Side-chain changes in a minibinder against ATP synthase subunit delta

The starting design is a 68-residue minibinder that lays its third and fourth helices against a helical face of bacterial ATP synthase subunit delta. All structures and binding effects described here come from computation, not from experiment.

Target sequence: MISLTISRKYARAFLQIGQKEGNFEALGRELDQLQELLQENKELRSVLFSFAYPAPTRKKIAGTLTQTIGLSKTTQNFLNLLIDRERMDHFLEIVKSYRSLCDEVTNRVRATLVTPADLPPGRVKEVKKQLEARTGKEVILSLERDSSLIGGALTRIGNVIYDGSLKTQLSKVRENLYKE

Starting binder sequence: MKEEVIEFLKQRPELPPEILEYIEQVDEDDPEGSIILDFMYSLVQNYKKTGDPRTLNLMEAVYEALTQ

Folding the sequences together gives this model.
Amino acid sequence: MISLTISRKYARAFLQIGQKEGNFEALGRELDQLQELLQENKELRSVLFSFAYPAPTRKKIAGTLTQTIGLSKTTQNFLNLLIDRERMDHFLEIVKSYRSLCDEVTNRVRATLVTPADLPPGRVKEVKKQLEARTGKEVILSLERDSSLIGGALTRIGNVIYDGSLKTQLSKVRENLYKE
Amino acid sequence: MKEEVIEFLKQRPELPPEILEYIEQVDEDDPEGSIILDFMYSLVQNYKKTGDPRTLNLMEAVYEALTQ
Repeated sequence: MISLTISRKYARAFLQIGQKEGNFEALGRELDQLQELLQENKELRSVLFSFAYPAPTRKKIAGTLTQTIGLSKTTQNFLNLLIDRERMDHFLEIVKSYRSLCDEVTNRVRATLVTPADLPPGRVKEVKKQLEARTGKEVILSLERDSSLIGGALTRIGNVIYDGSLKTQLSKVRENLYKE
Repeated sequence: MKEEVIEFLKQRPELPPEILEYIEQVDEDDPEGSIILDFMYSLVQNYKKTGDPRTLNLMEAVYEALTQ
């Protein structure tokens, strides 16, 4: 029997609502927007995450925020629920869990390729295709440059980091997928 | 809020009876087990405002998501 964490349970229920409404990807983008805004605004985090203010006041502030940036009523209702239950301190984990669950539903993985120098676009497409062939999933590939890498590349898929040549990294990805 | 959800569910025979049975056993003080009450209460309030029967489908979906 598998026990879900509190944050994953909130995310799972919210995803099911989004699936029934037909907008779960849009709800995911709304949660991401909200998380970015809160990360940029320490004072707003302090108000919304603190129980020093009454729940009606925090909900009014959350309502104004979601209306100002144009978020759906579904997302607003979810925030109000988290405020009433004093769960806003889980918000980052909830967003992270929601993203992971959406990726599962759409058969996607997110990968970051870190190289010492920029790769040509044709090479990037080749790496993406090889990763998709090895994983059996759609790969959302992000690129980073780190000139301090002396003789290799890094590929990060989920929480796993692969270091070395791209050929070697693709072999290691295949091994880890098979072990699942 | 548990009592209001229970009262609502008793008046809705179109919903699967196992939802009411489950909610009746939820411990409001269990931080993990009470998450379903949070969603159900929100949906009950929505239904009372809108009368939209699709809200009942969301209640079933939340039940399945959190108990399956």

On binder helix 3, F39 sits among target Y10, A13, I17, F78 and L81, while the acidic E32 and D38 form salt bridges with target K9 and R85, respectively. Helix 4 places L58, A61, A65 and L66 along the target stretch from K9 to K20. This design is the first baseline. Each trial mutates the binder in the current baseline, and only a variant that scores above it takes its place.

In trial 1, A65→L is predicted to bind much more weakly. The alanine on helix 4 rests against target R12 and Q16, whereas the leucine variant cannot be placed reliably on the target. The helices may approach too closely here to admit a larger side chain, and A65 stays.

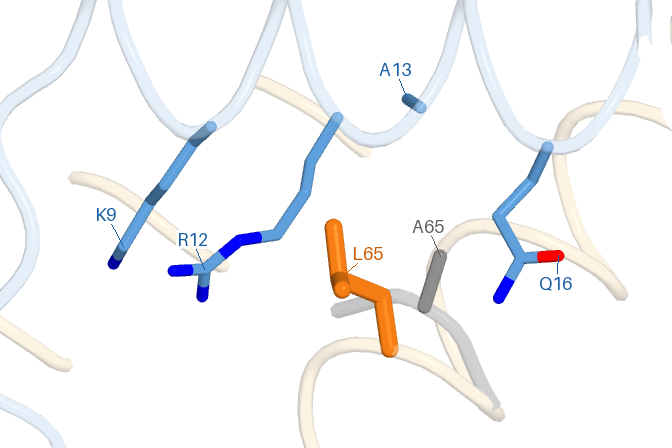
A65→L with target K9, R12, A13 and Q16, showing the old side chain in gray, the new one in orange and target residues in blue. Here and below, any dashes link polar atoms that lie close in one sampled model; the description keeps to bonds found in a majority of the models.

Trial 2, E28→S, scores far below the baseline and is dropped. This binder loop glutamate only grazes target R85, yet serine leaves the binding arrangement uncertain. Losing negative charge near a basic surface might matter, but the direct contacts do not explain so large an effect.

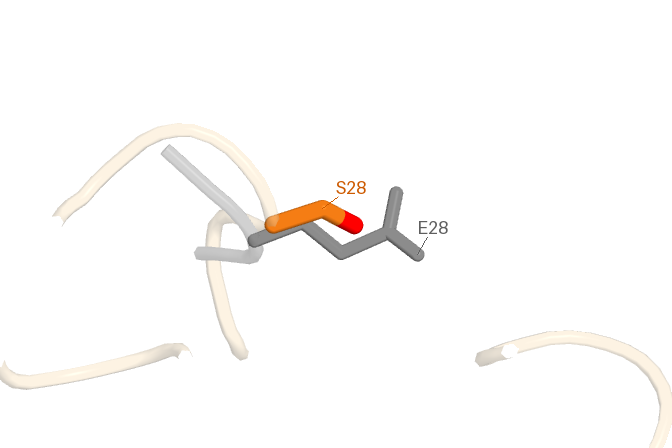
E28→S, with no target residue near enough to be drawn.

With I35→V in trial 3, predicted binding is stronger. Isoleucine on helix 3 touches target I6, K9 and Y10, and valine, one carbon smaller, keeps only K9 and Y10. A more compact side chain may let the helix settle better despite the lost contact. V35 joins the baseline.

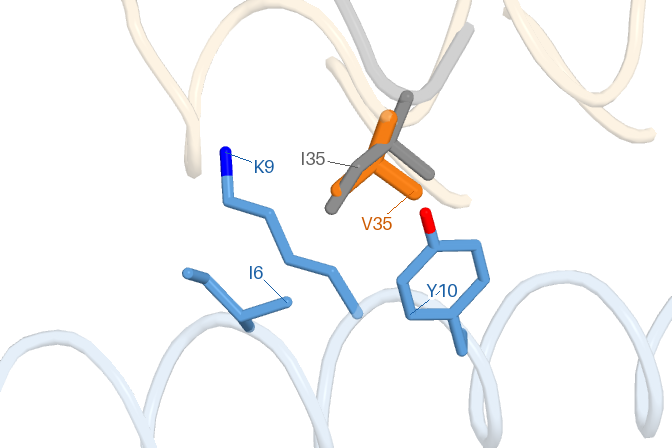
I35→V beside target I6, K9 and Y10.

Trial 4 makes T55→Y, which comes out far behind in the prediction. The threonine on helix 4 has no lasting contact with the target, and the tyrosine variant has no dependable placement. A bulky ring could crowd the interface or disturb the binder itself, though the contacts leave the cause open. T55 is kept.

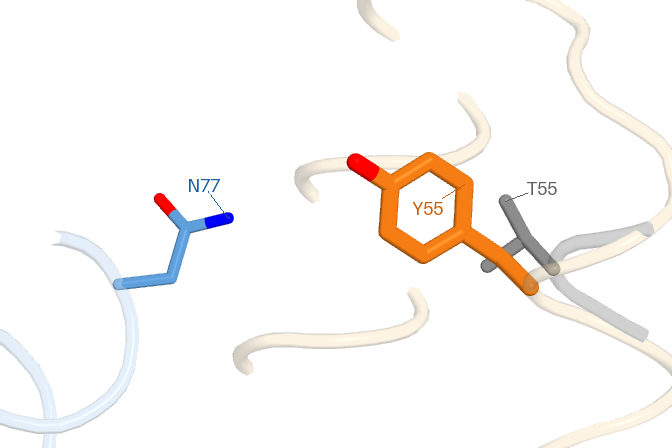
T55→Y near target N77, with the variant overlaid on the baseline's pose.

A61→T, in trial 5, is expected to reduce affinity sharply. Alanine on helix 4 lies against target Q16 and K20, and with threonine no clear complex emerges. Threonine branches at its beta carbon, right next to the backbone, so it probably suits both the helix and this close contact less well. The baseline retains A61.

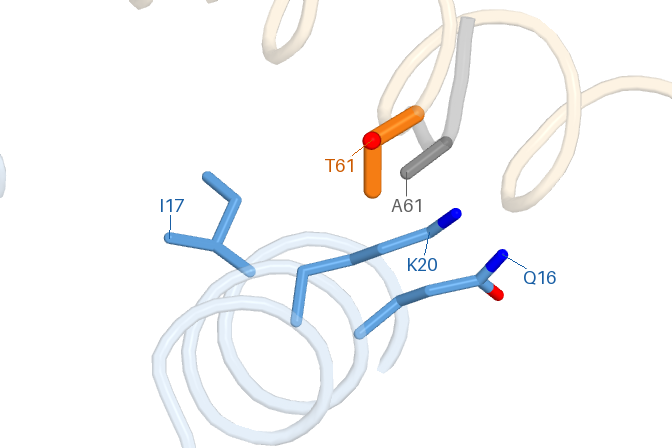
A61→T among target Q16, I17 and K20.

In trial 6, E32→K makes predicted binding far weaker. The glutamate on helix 3 meets target T5 and K9 and forms a salt bridge with the latter, while the lysine variant finds no convincing position. Reversing the charge likely turns attraction to target K9 into repulsion, and E32 remains.

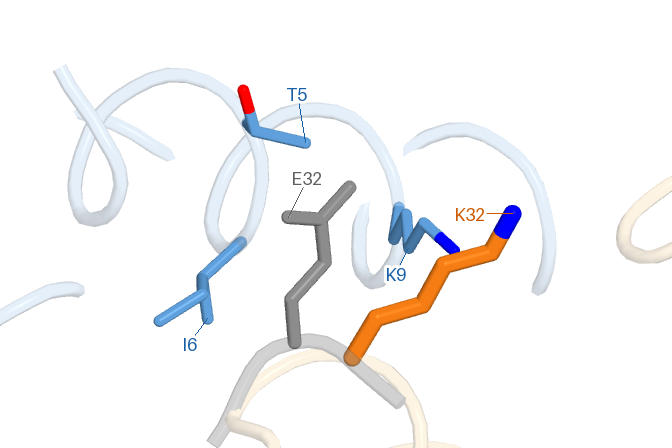
E32→K superimposed on the baseline's pose, with target T5, I6 and K9.

Trial 7, L66→I, scores far below the baseline and is set aside. Leucine near the end of helix 4 touches target K9 and A13, but with isoleucine the binder's placement is unresolved. The two side chains are equal in size and similarly hydrophobic, which suggests that the position of the branch matters.

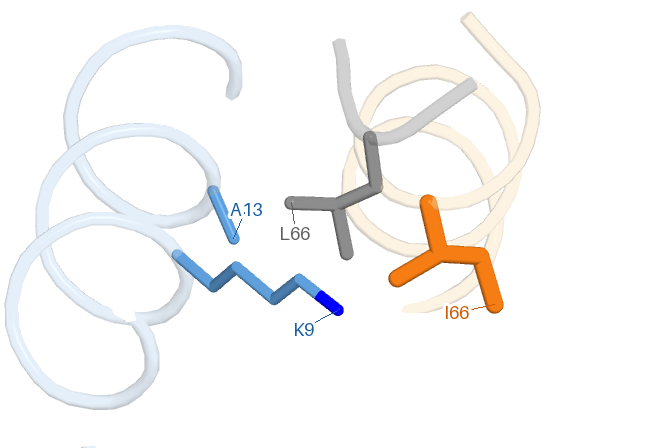
L66→I next to target K9 and A13.

L58→Q, in trial 8, is predicted to bind more tightly. Leucine on helix 4 leans on target I17 and K20. Glutamine keeps the I17 contact and adds a hydrogen bond to target E21, and elsewhere binder E32 regains contact with target I6. Glutamine seems suited to this boundary between nonpolar and charged surface, offering a carbon stem to one and an amide to the other. The baseline now carries V35 and Q58.

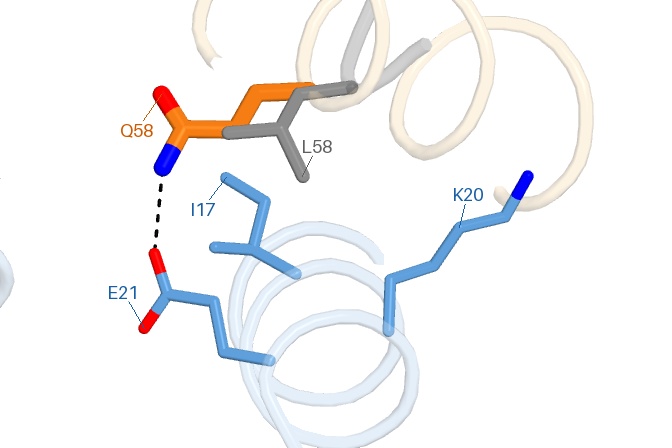
L58→Q facing target I17, K20 and E21.

Trial 9 introduces A65→K, which is expected to reduce affinity greatly. The alanine's fit against target R12 and Q16 gives way to a poorly defined complex. Repulsion from target R12 could contribute, but uncharged leucine was also costly, making size the simpler shared explanation. A65 stays again.

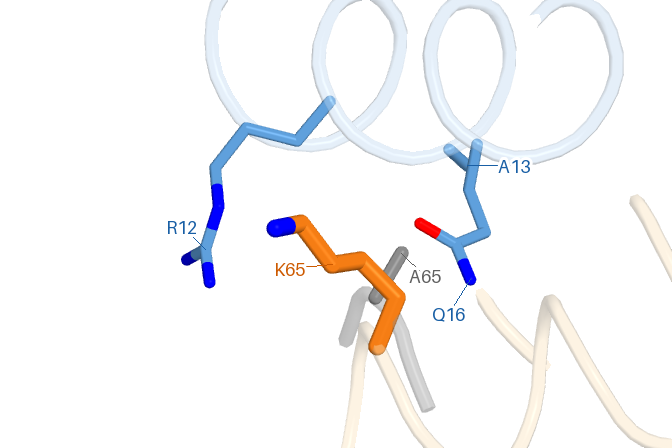
A65→K beside target R12, A13 and Q16.

In trial 10, V35→T scores about level with the baseline. Both side chains reach from helix 3 to target K9 and Y10. Threonine has nearly the shape of valine, with a hydroxyl replacing a methyl, so size appears to count for more than polarity here. With no clear gain, V35 is retained.

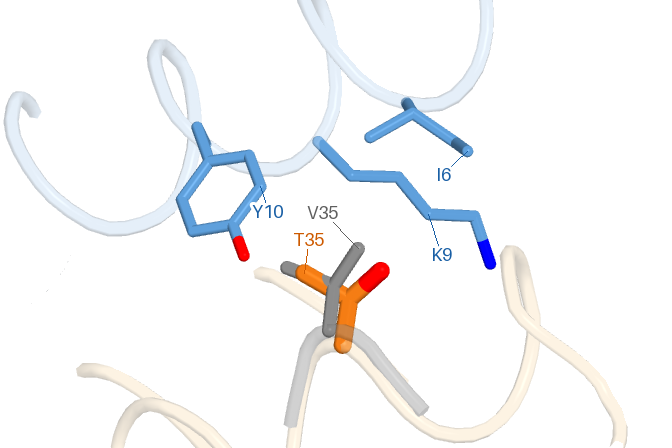
V35→T with target I6, K9 and Y10.

Q58→R, in trial 11, leaves predicted binding essentially unchanged. Arginine preserves the contact with target I17 and replaces the hydrogen bond to target E21 with a salt bridge. Either polar group apparently serves, perhaps because an exposed charge pair gains little once it must shed water. The baseline keeps Q58.

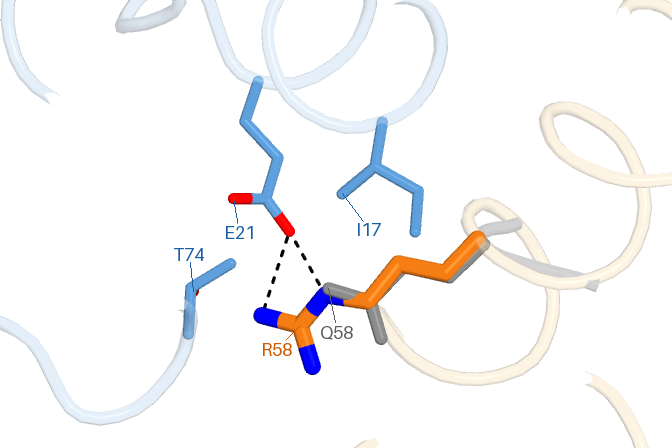
Q58→R near target I17, E21 and T74.

Trial 12, D38→K, is predicted to bind far more weakly. The aspartate on helix 3 hydrogen-bonds to target Y10, touches target L81 and forms a salt bridge with target R85. The lysine variant yields no trustworthy arrangement. Lysine cannot accept that hydrogen bond and would bring positive charge toward the arginine, which plausibly explains the loss. D38 stays.

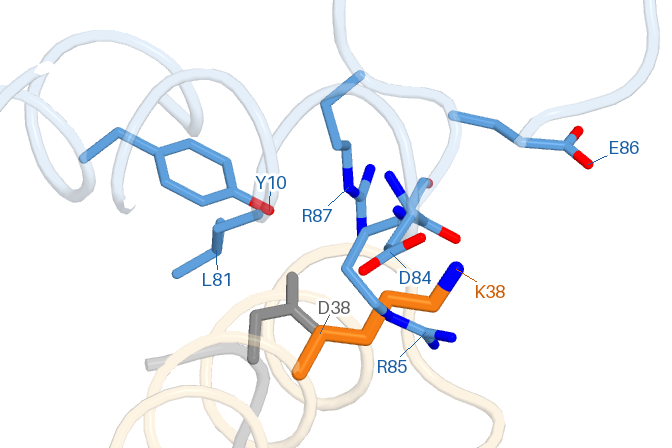
D38→K overlaid on the baseline's pose, with target Y10, L81, D84, R85, E86 and R87.

In trial 13, L66→F comes out ahead in the prediction. Leucine touches target K9 and A13, whereas phenylalanine touches only K9, and binder E64 gains a contact with target Q16. The flat ring may lie well along the lysine's carbon chain and shift the end of helix 4. Read alongside the isoleucine result, this suggests that bulk is acceptable when it sits away from the backbone. F66 joins V35 and Q58 in the baseline.

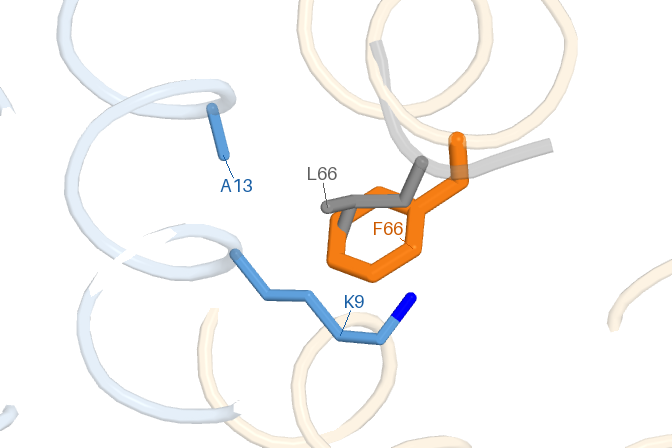
L66→F alongside target K9 and A13.

With Q58→F in trial 14, predicted binding is much weaker. The ring touches target I17, K20 and E21 but cannot make glutamine's hydrogen bond to E21. Elsewhere, binder P31 gains a backbone hydrogen bond to target R87, and binder F66 reaches target A13. Meanwhile binder S42 and A61 lose contact with target L81 and I17, respectively, and binder E64 loses its hydrogen bond to target Q16. A large nonpolar ring beside a carboxylate may push the whole binder into a poorer fit. Q58 remains.

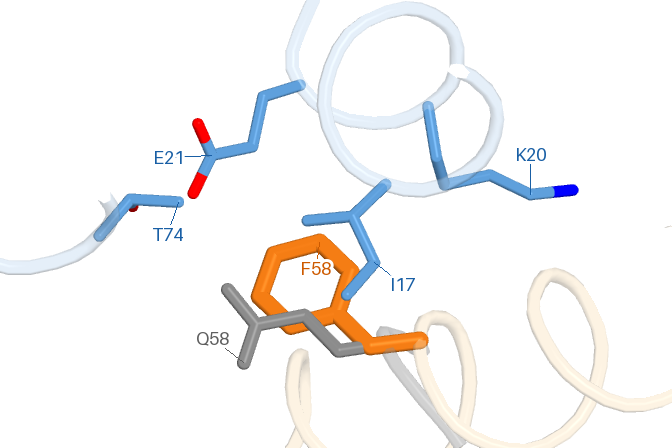
Q58→F with target I17, K20, E21 and T74.

Trial 15, F39→Y, comes out roughly even in the prediction. The ring on helix 3 keeps its contacts with target A13, I17, F78 and L81 but loses target Y10, while binder V62 picks up target A13. This largely hydrophobic patch seems to tolerate the hydroxyl without rewarding it, and F39 is kept.

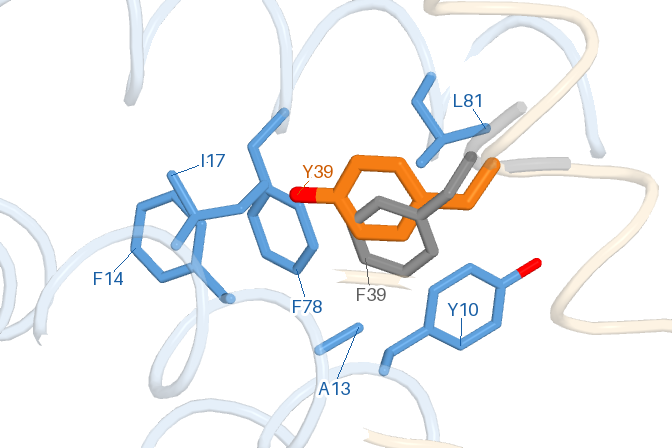
F39→Y among target Y10, A13, F14, I17, F78 and L81.

In trial 16, S42→A is expected to leave affinity about the same. Serine and alanine at this helix 3 position both touch target L81, so the hydroxyl probably contributes little. S42 stays in the baseline.

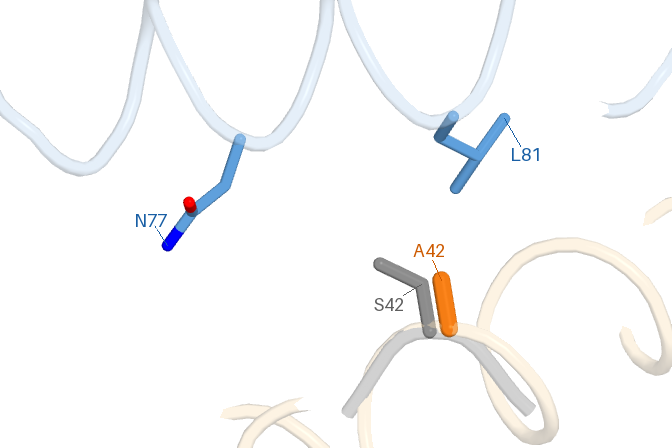
S42→A near target N77 and L81.

The best design in the series carries I35→V + L58→Q + L66→F. It is predicted to bind much more tightly than the start, and its interface is modelled with confidence.

Final binder sequence: MKEEVIEFLKQRPELPPEILEYIEQVDEDDPEGSVILDFMYSLVQNYKKTGDPRTLNQMEAVYEAFTQ

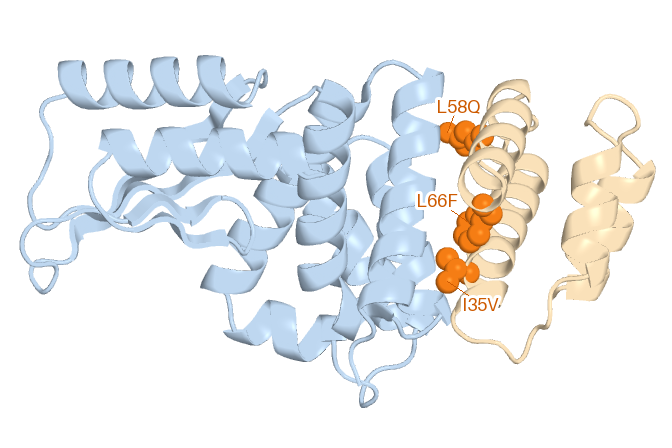
The whole final complex, with the target in pale blue, the binder in pale orange and the side chains that differ from the start as orange spheres.

Against this target, the predictions favor a binder with an aromatic anchor and nearby acidic residues. On helix 3, that means F or Y at 39 for the patch around target I17, F78 and L81, D38 for target Y10 and R85, and E32 near target K9, although that salt bridge is absent from the final model. Compact side chains suit the neighboring positions, with V or T at 35 and S or A at 42.

On helix 4, the predictions favor Q or R at 58 to span target I17 and E21, alanine at 61 and 65, and phenylalanine at 66 against target K9. In the final model, binder V62 also rests on target I17, and binder E64 pairs with target Q16 and K20, though neither was varied. The predictions argue against lysine at binder positions 32 and 38, larger residues at 61 and 65, phenylalanine at 58 and isoleucine at 66. They also disfavor serine at 28 and tyrosine at 55, so a position with little target contact is not necessarily free to change.